# A nanobody against an ArsR family regulator

A phenylalanine projects from a helix of our target, a bacterial DNA-binding transcriptional regulator of the ArsR family, and the starting nanobody gathers several side chains around it. Every complex here is a model, and every binding outcome is predicted rather than measured.

Target sequence: MENKSASKALSALGQETRLRVFRLLVQAGRGGKLAGDIAQELALPGATLSFHLKELGTAGLINAEQRGRTICYRADFQAMNALLAYLTENCCAGDDGCAGDMRC

Starting nanobody: QVQLVESGGGLVQAGGSLRLSCAASESILSFDEMGWFRQAPGPEREFVATINLRTGKLYYRNSVKGRFTISRDNAKNTVYLQMNNMKPEDTAVYYCAALRLYYDGSYYDNLYWGQGTQVTVSS

Co-folded model of the target and the binder:
């Protein structure tokens, strides 16, 4: 994952409503949720939810799958795991052999 | 081709009032929900007020509740935002939005936008 993509994902998650929506979809797992169910559970107006789903989709954090006359929204677990891996990659590289030394 | 045209933006002093209009190119009864979002310099676009055109239910951002009123005129295909007791933090580009649901309440990519109108509140 590139720095630009990580920044875009973090910006999308840095908004309270989008974070609530994303966490709800993560908790729903691979089964996902319908927009109407998301709106009801989070007490959101439809236009507000539609705006935030678009922002999350554009950021690559969720997928929409049309099945006949329904659209199922899901967290993109590969994108989520890539973001977490990017944030933690090379953790403590500055501790090169100096474990326990707290000097700045 | 859905078109939304905002009007009524401008400069107002703190404590003043403005009324925004959003004229739709078709009957507003063809939409499920209409309303207003705004974007200040730097911050992302945020919800302001919407009206569910099927039920008449009104929704307001907490910071504008009691100061702003959303209303509609079906005959003119227009939605209004009356903004009273305006504050410098209300300064933004205001966007009209319209939601049309497909099938079983899908919201993705069914939100239409106007071009925006600048509102500036001076101290």
């Amino acid at each position: 994952m590139e720095n630009k993509s990580a920044s875009k994902a973090l910006s999308a998650l840095g908004q309270e409503t989008r974070l609530r929506v994303f966490r709800l979809l993560v908790q729903a797992g691979r089964g996902g949720k319908l927009a109407g169910d998301i709106a009801q559970e989070l007490a959101l107006p439809g236009a507000t939810l539609s705006f935030h789903l678009k922002e999350l989709g554009t950021a690559g954090l969720i997928n929409a799958e049309q099945r006949g006359r329904t659209i199922c929204y899901r967290a993109d677990f590969q994108a989520m795991n890539a973001l977490l891996a990017y944030l933690t990659e090379n953790c403590c590289a500055g501790d090169d052999g100096c474990a326990g030394d707290m000097r700045c | 081709q859905v078109q939304l045209v905002e009007s009524g933006g401008g400069l107002v002093q703190a404590g003043g009032s403005l009324r925004l209009s959003c004229a739709a190119s078709e009957s507003i009864l063809s939409f499920d929900e209409m309303g207003w979002f705004r974007q200040a310099p730097g911050p992302e676009r945020e919800f302001v007020a919407t009206i569910n055109l099927r039920t008449g239910k009104l929704y307001y951002r907490n910071s504008v509740k009691g100061r702003f009123t959303i209303s509609r005129d079906n005959a003119k295909n227009t939605v209004y935002l009356q903004m009273n007791n305006m504050k410098p933090e209300d300064t933004a580009v205001y966007y009209c939005a319209a939601l049309r649901l497909y099938y079983d309440g899908s919201y993705y990519d069914n939100l239409y936008w106007g071009q925006g109108t600048q509102v500036t509140v001076s101290s």

Numbering is sequential along each chain, with no antibody scheme applied. The phenylalanine is target F51, met by binder F37, R45, L111 and W113. Target P45, G46 and A47 lead into its helix, and the nanobody's CDR3 loop reaches across that helix to the neighbouring strands. Each trial modifies the template, the best design so far.

## 1. Y59->W

Introduced into the template, Y59->W produces no net change in predicted binding. In CDR2, the tyrosine rests on target P45, while the larger tryptophan also covers A43 and L44. Binder Y108 meanwhile loses contact with target L53, which may offset the added surface.

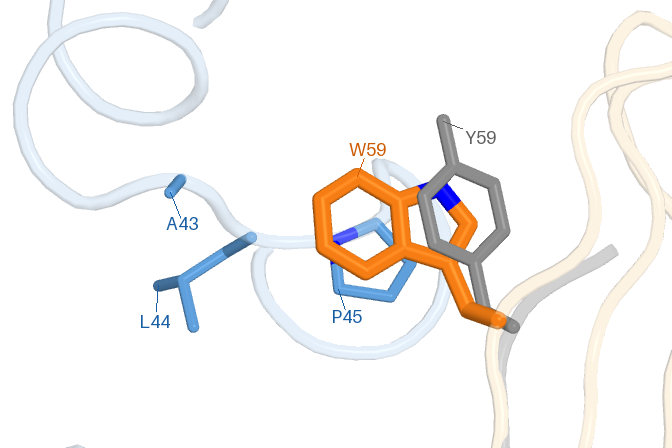
Y59->W beside target A43, L44 and P45, with the old side chain gray, the new one orange and target residues blue. In every panel, a dashed line is a polar contact in that particular model; a bond that most other predictions lack is treated as absent in the text.

## 2. S106->T

In the S106->T variant, the modelled interaction is preserved. Both serine and threonine at this CDR3 position lie against target I71, and the extra methyl group finds no new partner.

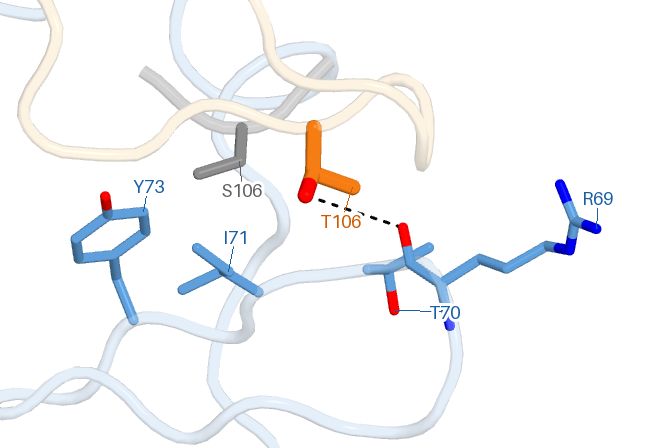
S106->T near target R69, T70, I71 and Y73.

## 3. N110->Y

For N110->Y, predicted binding is far weaker than the template's. This CDR3 asparagine hydrogen-bonds to target S50, whereas the variant cannot be placed reliably on the target. A bulky ring probably does not fit where the small amide sits.

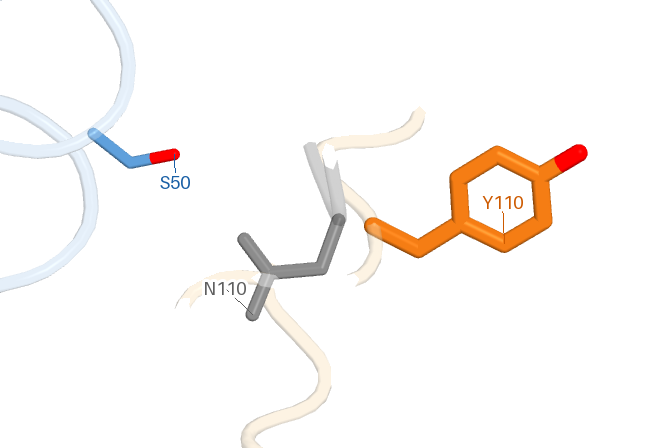
N110->Y beside target S50.

## 4. D104->W and L111->Y

The binding outlook for D104->W with L111->Y is strongly negative in the prediction. In the template's CDR3, D104 touches target R69 and L111 lies against A47, S50 and F51. With both enlarged, no dependable complex emerges, and we cannot apportion the blame.

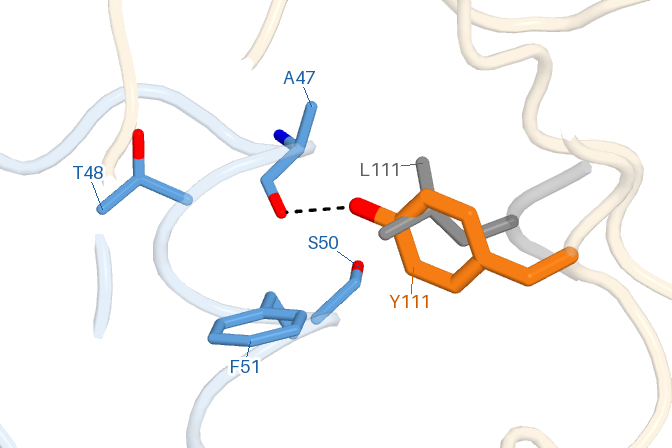
L111->Y among target A47, T48, S50 and F51.

## 5. Y103->R

Placed in the template, Y103->R leaves computed binding about the same. The CDR3 tyrosine only grazes target R69, and arginine makes no lasting contact, so the position appears peripheral.

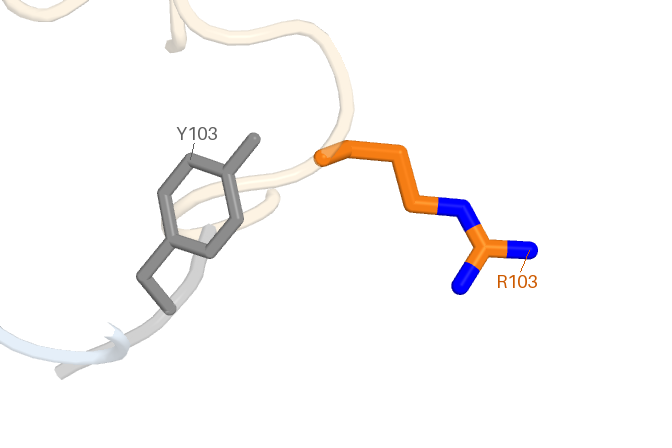
Y103->R, with the old binder laid onto the new pose and no target residue drawn.

## 6. D109->W

In the D109->W variant, the predicted interaction is greatly weakened. The CDR3 aspartate forms a salt bridge with target K54. Tryptophan removes the charge and adds bulk, either of which could explain why the model finds no convincing arrangement.

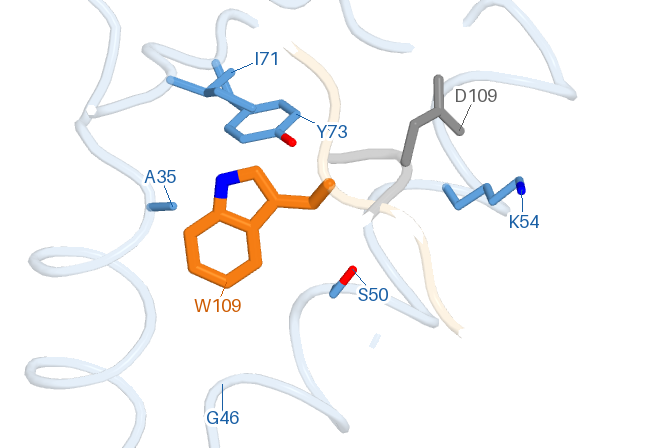
D109->W with target A35, G46, S50, K54, I71 and Y73.

## 7. D104->R and D109->E

With D104->R and D109->E together, expected binding is weaker than the template's. Binder R104 only brushes target R69 and T70, and E109 has no steady contact in place of the salt bridge to K54. Repulsion between arginines or the longer acid's geometry could be responsible; the trial does not separate them.

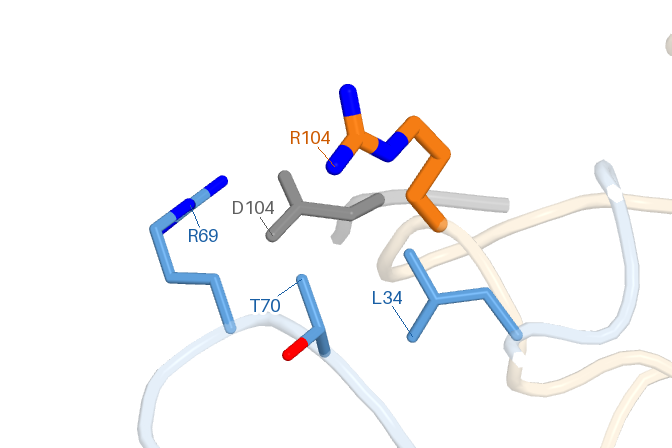
D104->R near target L34, R69 and T70.

## 8. E33->F

The predicted outlook for E33->F is sharply negative. This CDR1 glutamate sits against target G46 and hydrogen-bonds to the backbone of G46 and A47. An acid suits the start of a helix, where backbone NH groups lack partners. Phenylalanine cannot replace those bonds, and the variant yields no trustworthy pose.

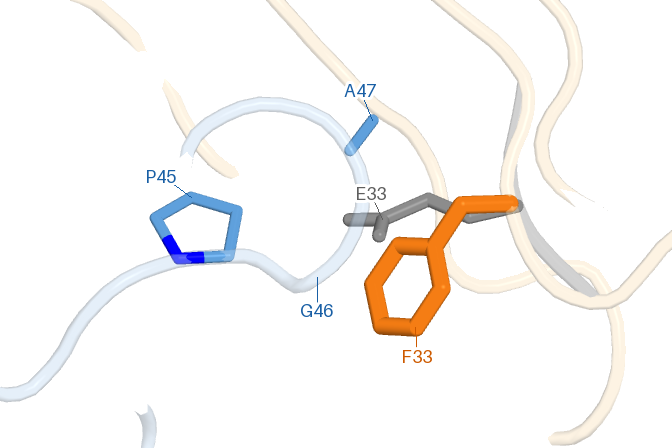
E33->F beside target P45, G46 and A47, with the variant laid onto the earlier design's pose.

## 9. L111->F

On its own, L111->F produces a large loss in predicted binding. Leucine fits against target A47, S50 and F51, but with phenylalanine the complex is no longer modelled with confidence. The space seems too tight for a ring, consistent with trial 4.

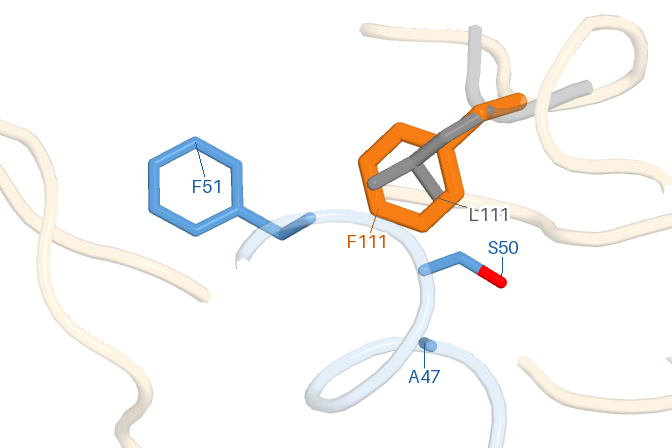
L111->F against target A47, S50 and F51.

## 10. L111->M

In the L111->M variant, the computed interaction is weakened. Methionine reaches the same target residues as leucine, A47, S50 and F51, so contacts alone do not explain the loss. Leucine's branched, less flexible shape may fill the space better.

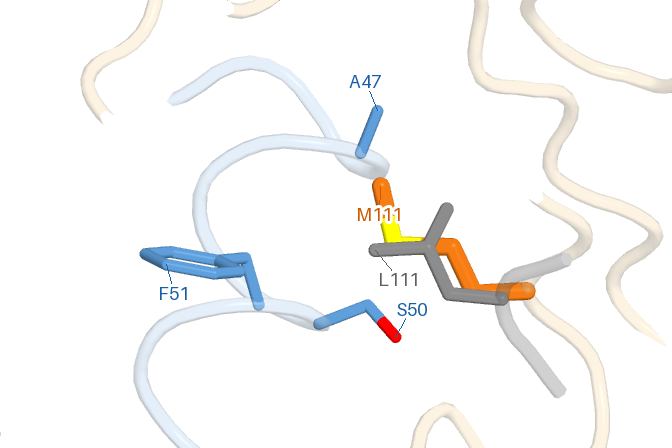
L111->M against target A47, S50 and F51.

## 11. Y59->W and Y108->F

For Y59->W with Y108->F, predicted binding is stronger than the template's. Binder W59 again extends from target P45 to A43 and L44. In CDR3, F108 keeps the tyrosine's contacts with target L53, K54, G57, A64 and Y73 and adds I62 and N63, though its backbone hydrogen bond to Y73 is gone.

Since Y59->W alone is neutral, the gain probably comes from Y108->F or the pairing. Without a hydroxyl, the ring may settle further into this largely nonpolar patch. Both substitutions enter the template.

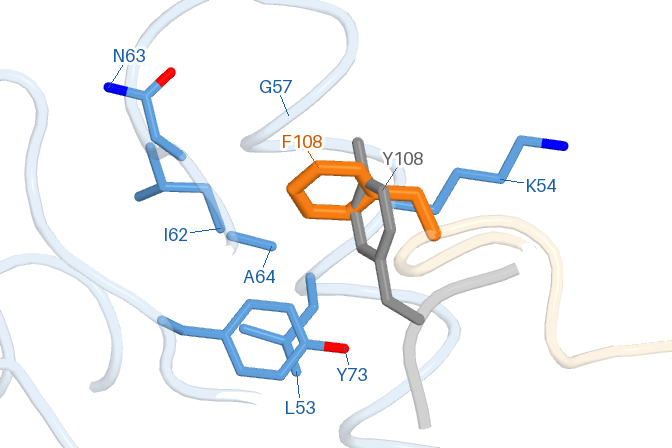
Y108->F among target L53, K54, G57, I62, N63, A64 and Y73.

## 12. N110->D

The modelled binding outlook for N110->D is strongly negative. In this template, the asparagine only lightly touches target S50 and Y73; aspartate grazes S50 alone. Binder Y107 also loses target Q66, and F108 loses N63. These small changes hardly explain so large a loss, but a second charge beside binder D109 may unsettle the loop.

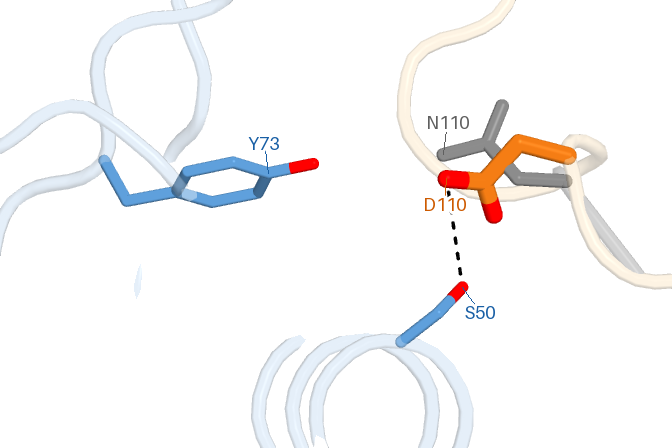
N110->D near target S50 and Y73.

## 13. T50->V

Introduced into the template's CDR2, T50->V produces a gain in predicted binding. Threonine scarcely reaches target P45 and A47, while valine packs against both. Binder F47 gains target T48, although W59 loses A43. Exchanging a hydroxyl for a methyl group plausibly suits these nonpolar partners, and V50 is carried forward.

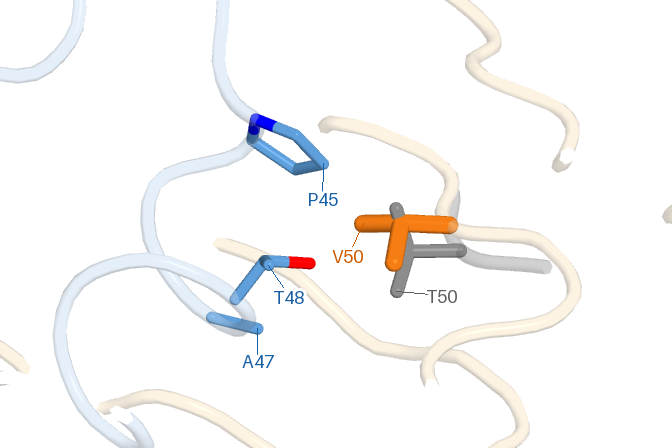
T50->V beside target P45, A47 and T48.

## 14. F108->D

In the F108->D variant, the predicted interaction is weakened. Aspartate holds none of the ring's contacts, from target L53 across to Y73, and binder Y107 loses its backbone hydrogen bond to Y73. A short, charged side chain seems ill suited to this broad patch, even with target K54 in it.

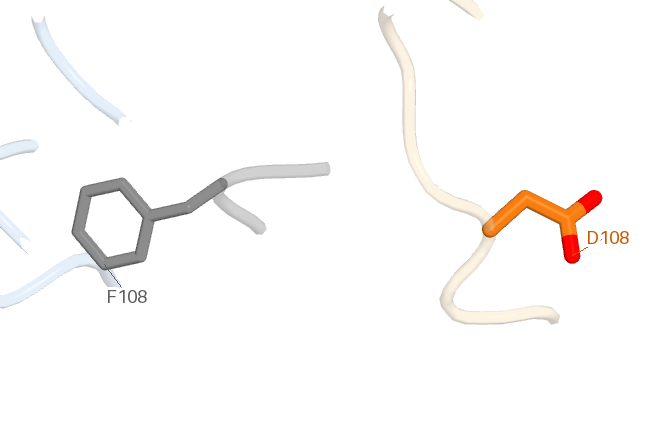
F108->D, with the old binder laid onto the new pose and no target residue drawn.

## 15. F108->W

For F108->W, computed binding is on par with the template's. Tryptophan covers the same target residues as phenylalanine, so the patch appears to admit a larger ring without rewarding it. The template keeps F108.

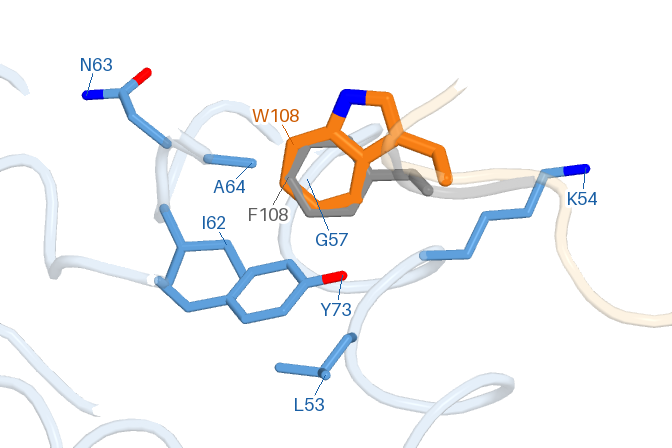
F108->W among target L53, K54, G57, I62, N63, A64 and Y73.

## 16. Y107->P

The predicted binding outlook for Y107->P is positive. In the current template, this CDR3 tyrosine lies against target A64, Q66 and I71, with a backbone hydrogen bond to Y73. Proline keeps all but the Q66 contact. Added contact cannot explain the gain, but proline may stiffen the loop in a favorable shape. P107 joins the template.

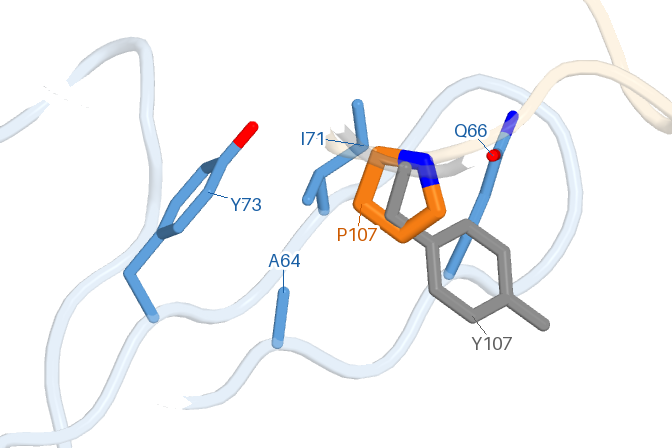
Y107->P near target A64, Q66, I71 and Y73.

## 17. W59->Y

Made in the template, W59->Y produces no net change in expected binding. Tyrosine gives up target L44 but still rests on P45. As in trial 1, either ring serves, and the template retains W59.

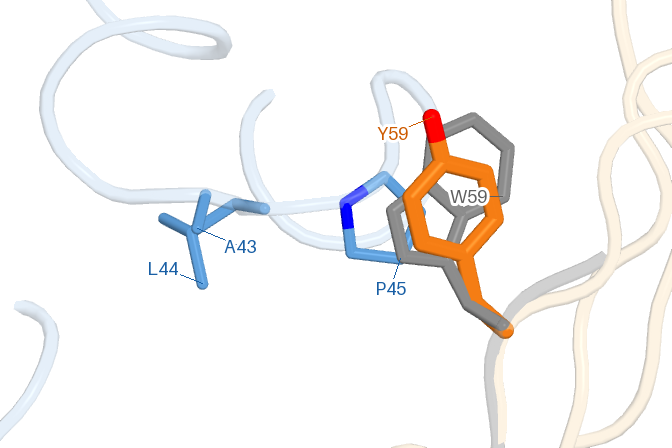
W59->Y beside target A43, L44 and P45.

## The final design and the target's preferences

The best design comes from trial 16 and carries T50->V, Y59->W, Y107->P and Y108->F. Its interface is modelled with confidence, and its predicted binding is far stronger than the starting nanobody's.

Final sequence: QVQLVESGGGLVQAGGSLRLSCAASESILSFDEMGWFRQAPGPEREFVAVINLRTGKLWYRNSVKGRFTISRDNAKNTVYLQMNNMKPEDTAVYYCAALRLYYDGSPFDNLYWGQGTQVTVSS

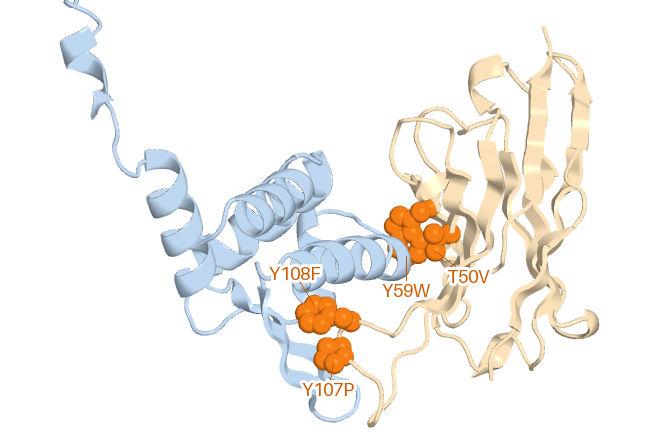
The whole final complex, with the target pale blue, the binder pale orange and side chains that differ from the start as orange spheres.

The predictions favor nonpolar side chains of well-matched size: valine at binder position 50 against target P45 and A47, leucine at 111 against A47 and F51, and phenylalanine or tryptophan at 108 on the patch between helix and strands. Proline is preferred to tyrosine at 107, while 59 accepts tyrosine or tryptophan. The framework contacts around target F51, and the salt bridge from binder E44 to target R18, are present in both starting and final designs but go untested.

They also favor keeping the binder's polar anchors: E33 at the backbone of target G46 and A47, D109 at K54, and N110 at S50. Avoid aromatic rings at these positions and at 111, methionine at 111, and aspartate at 108 or 110.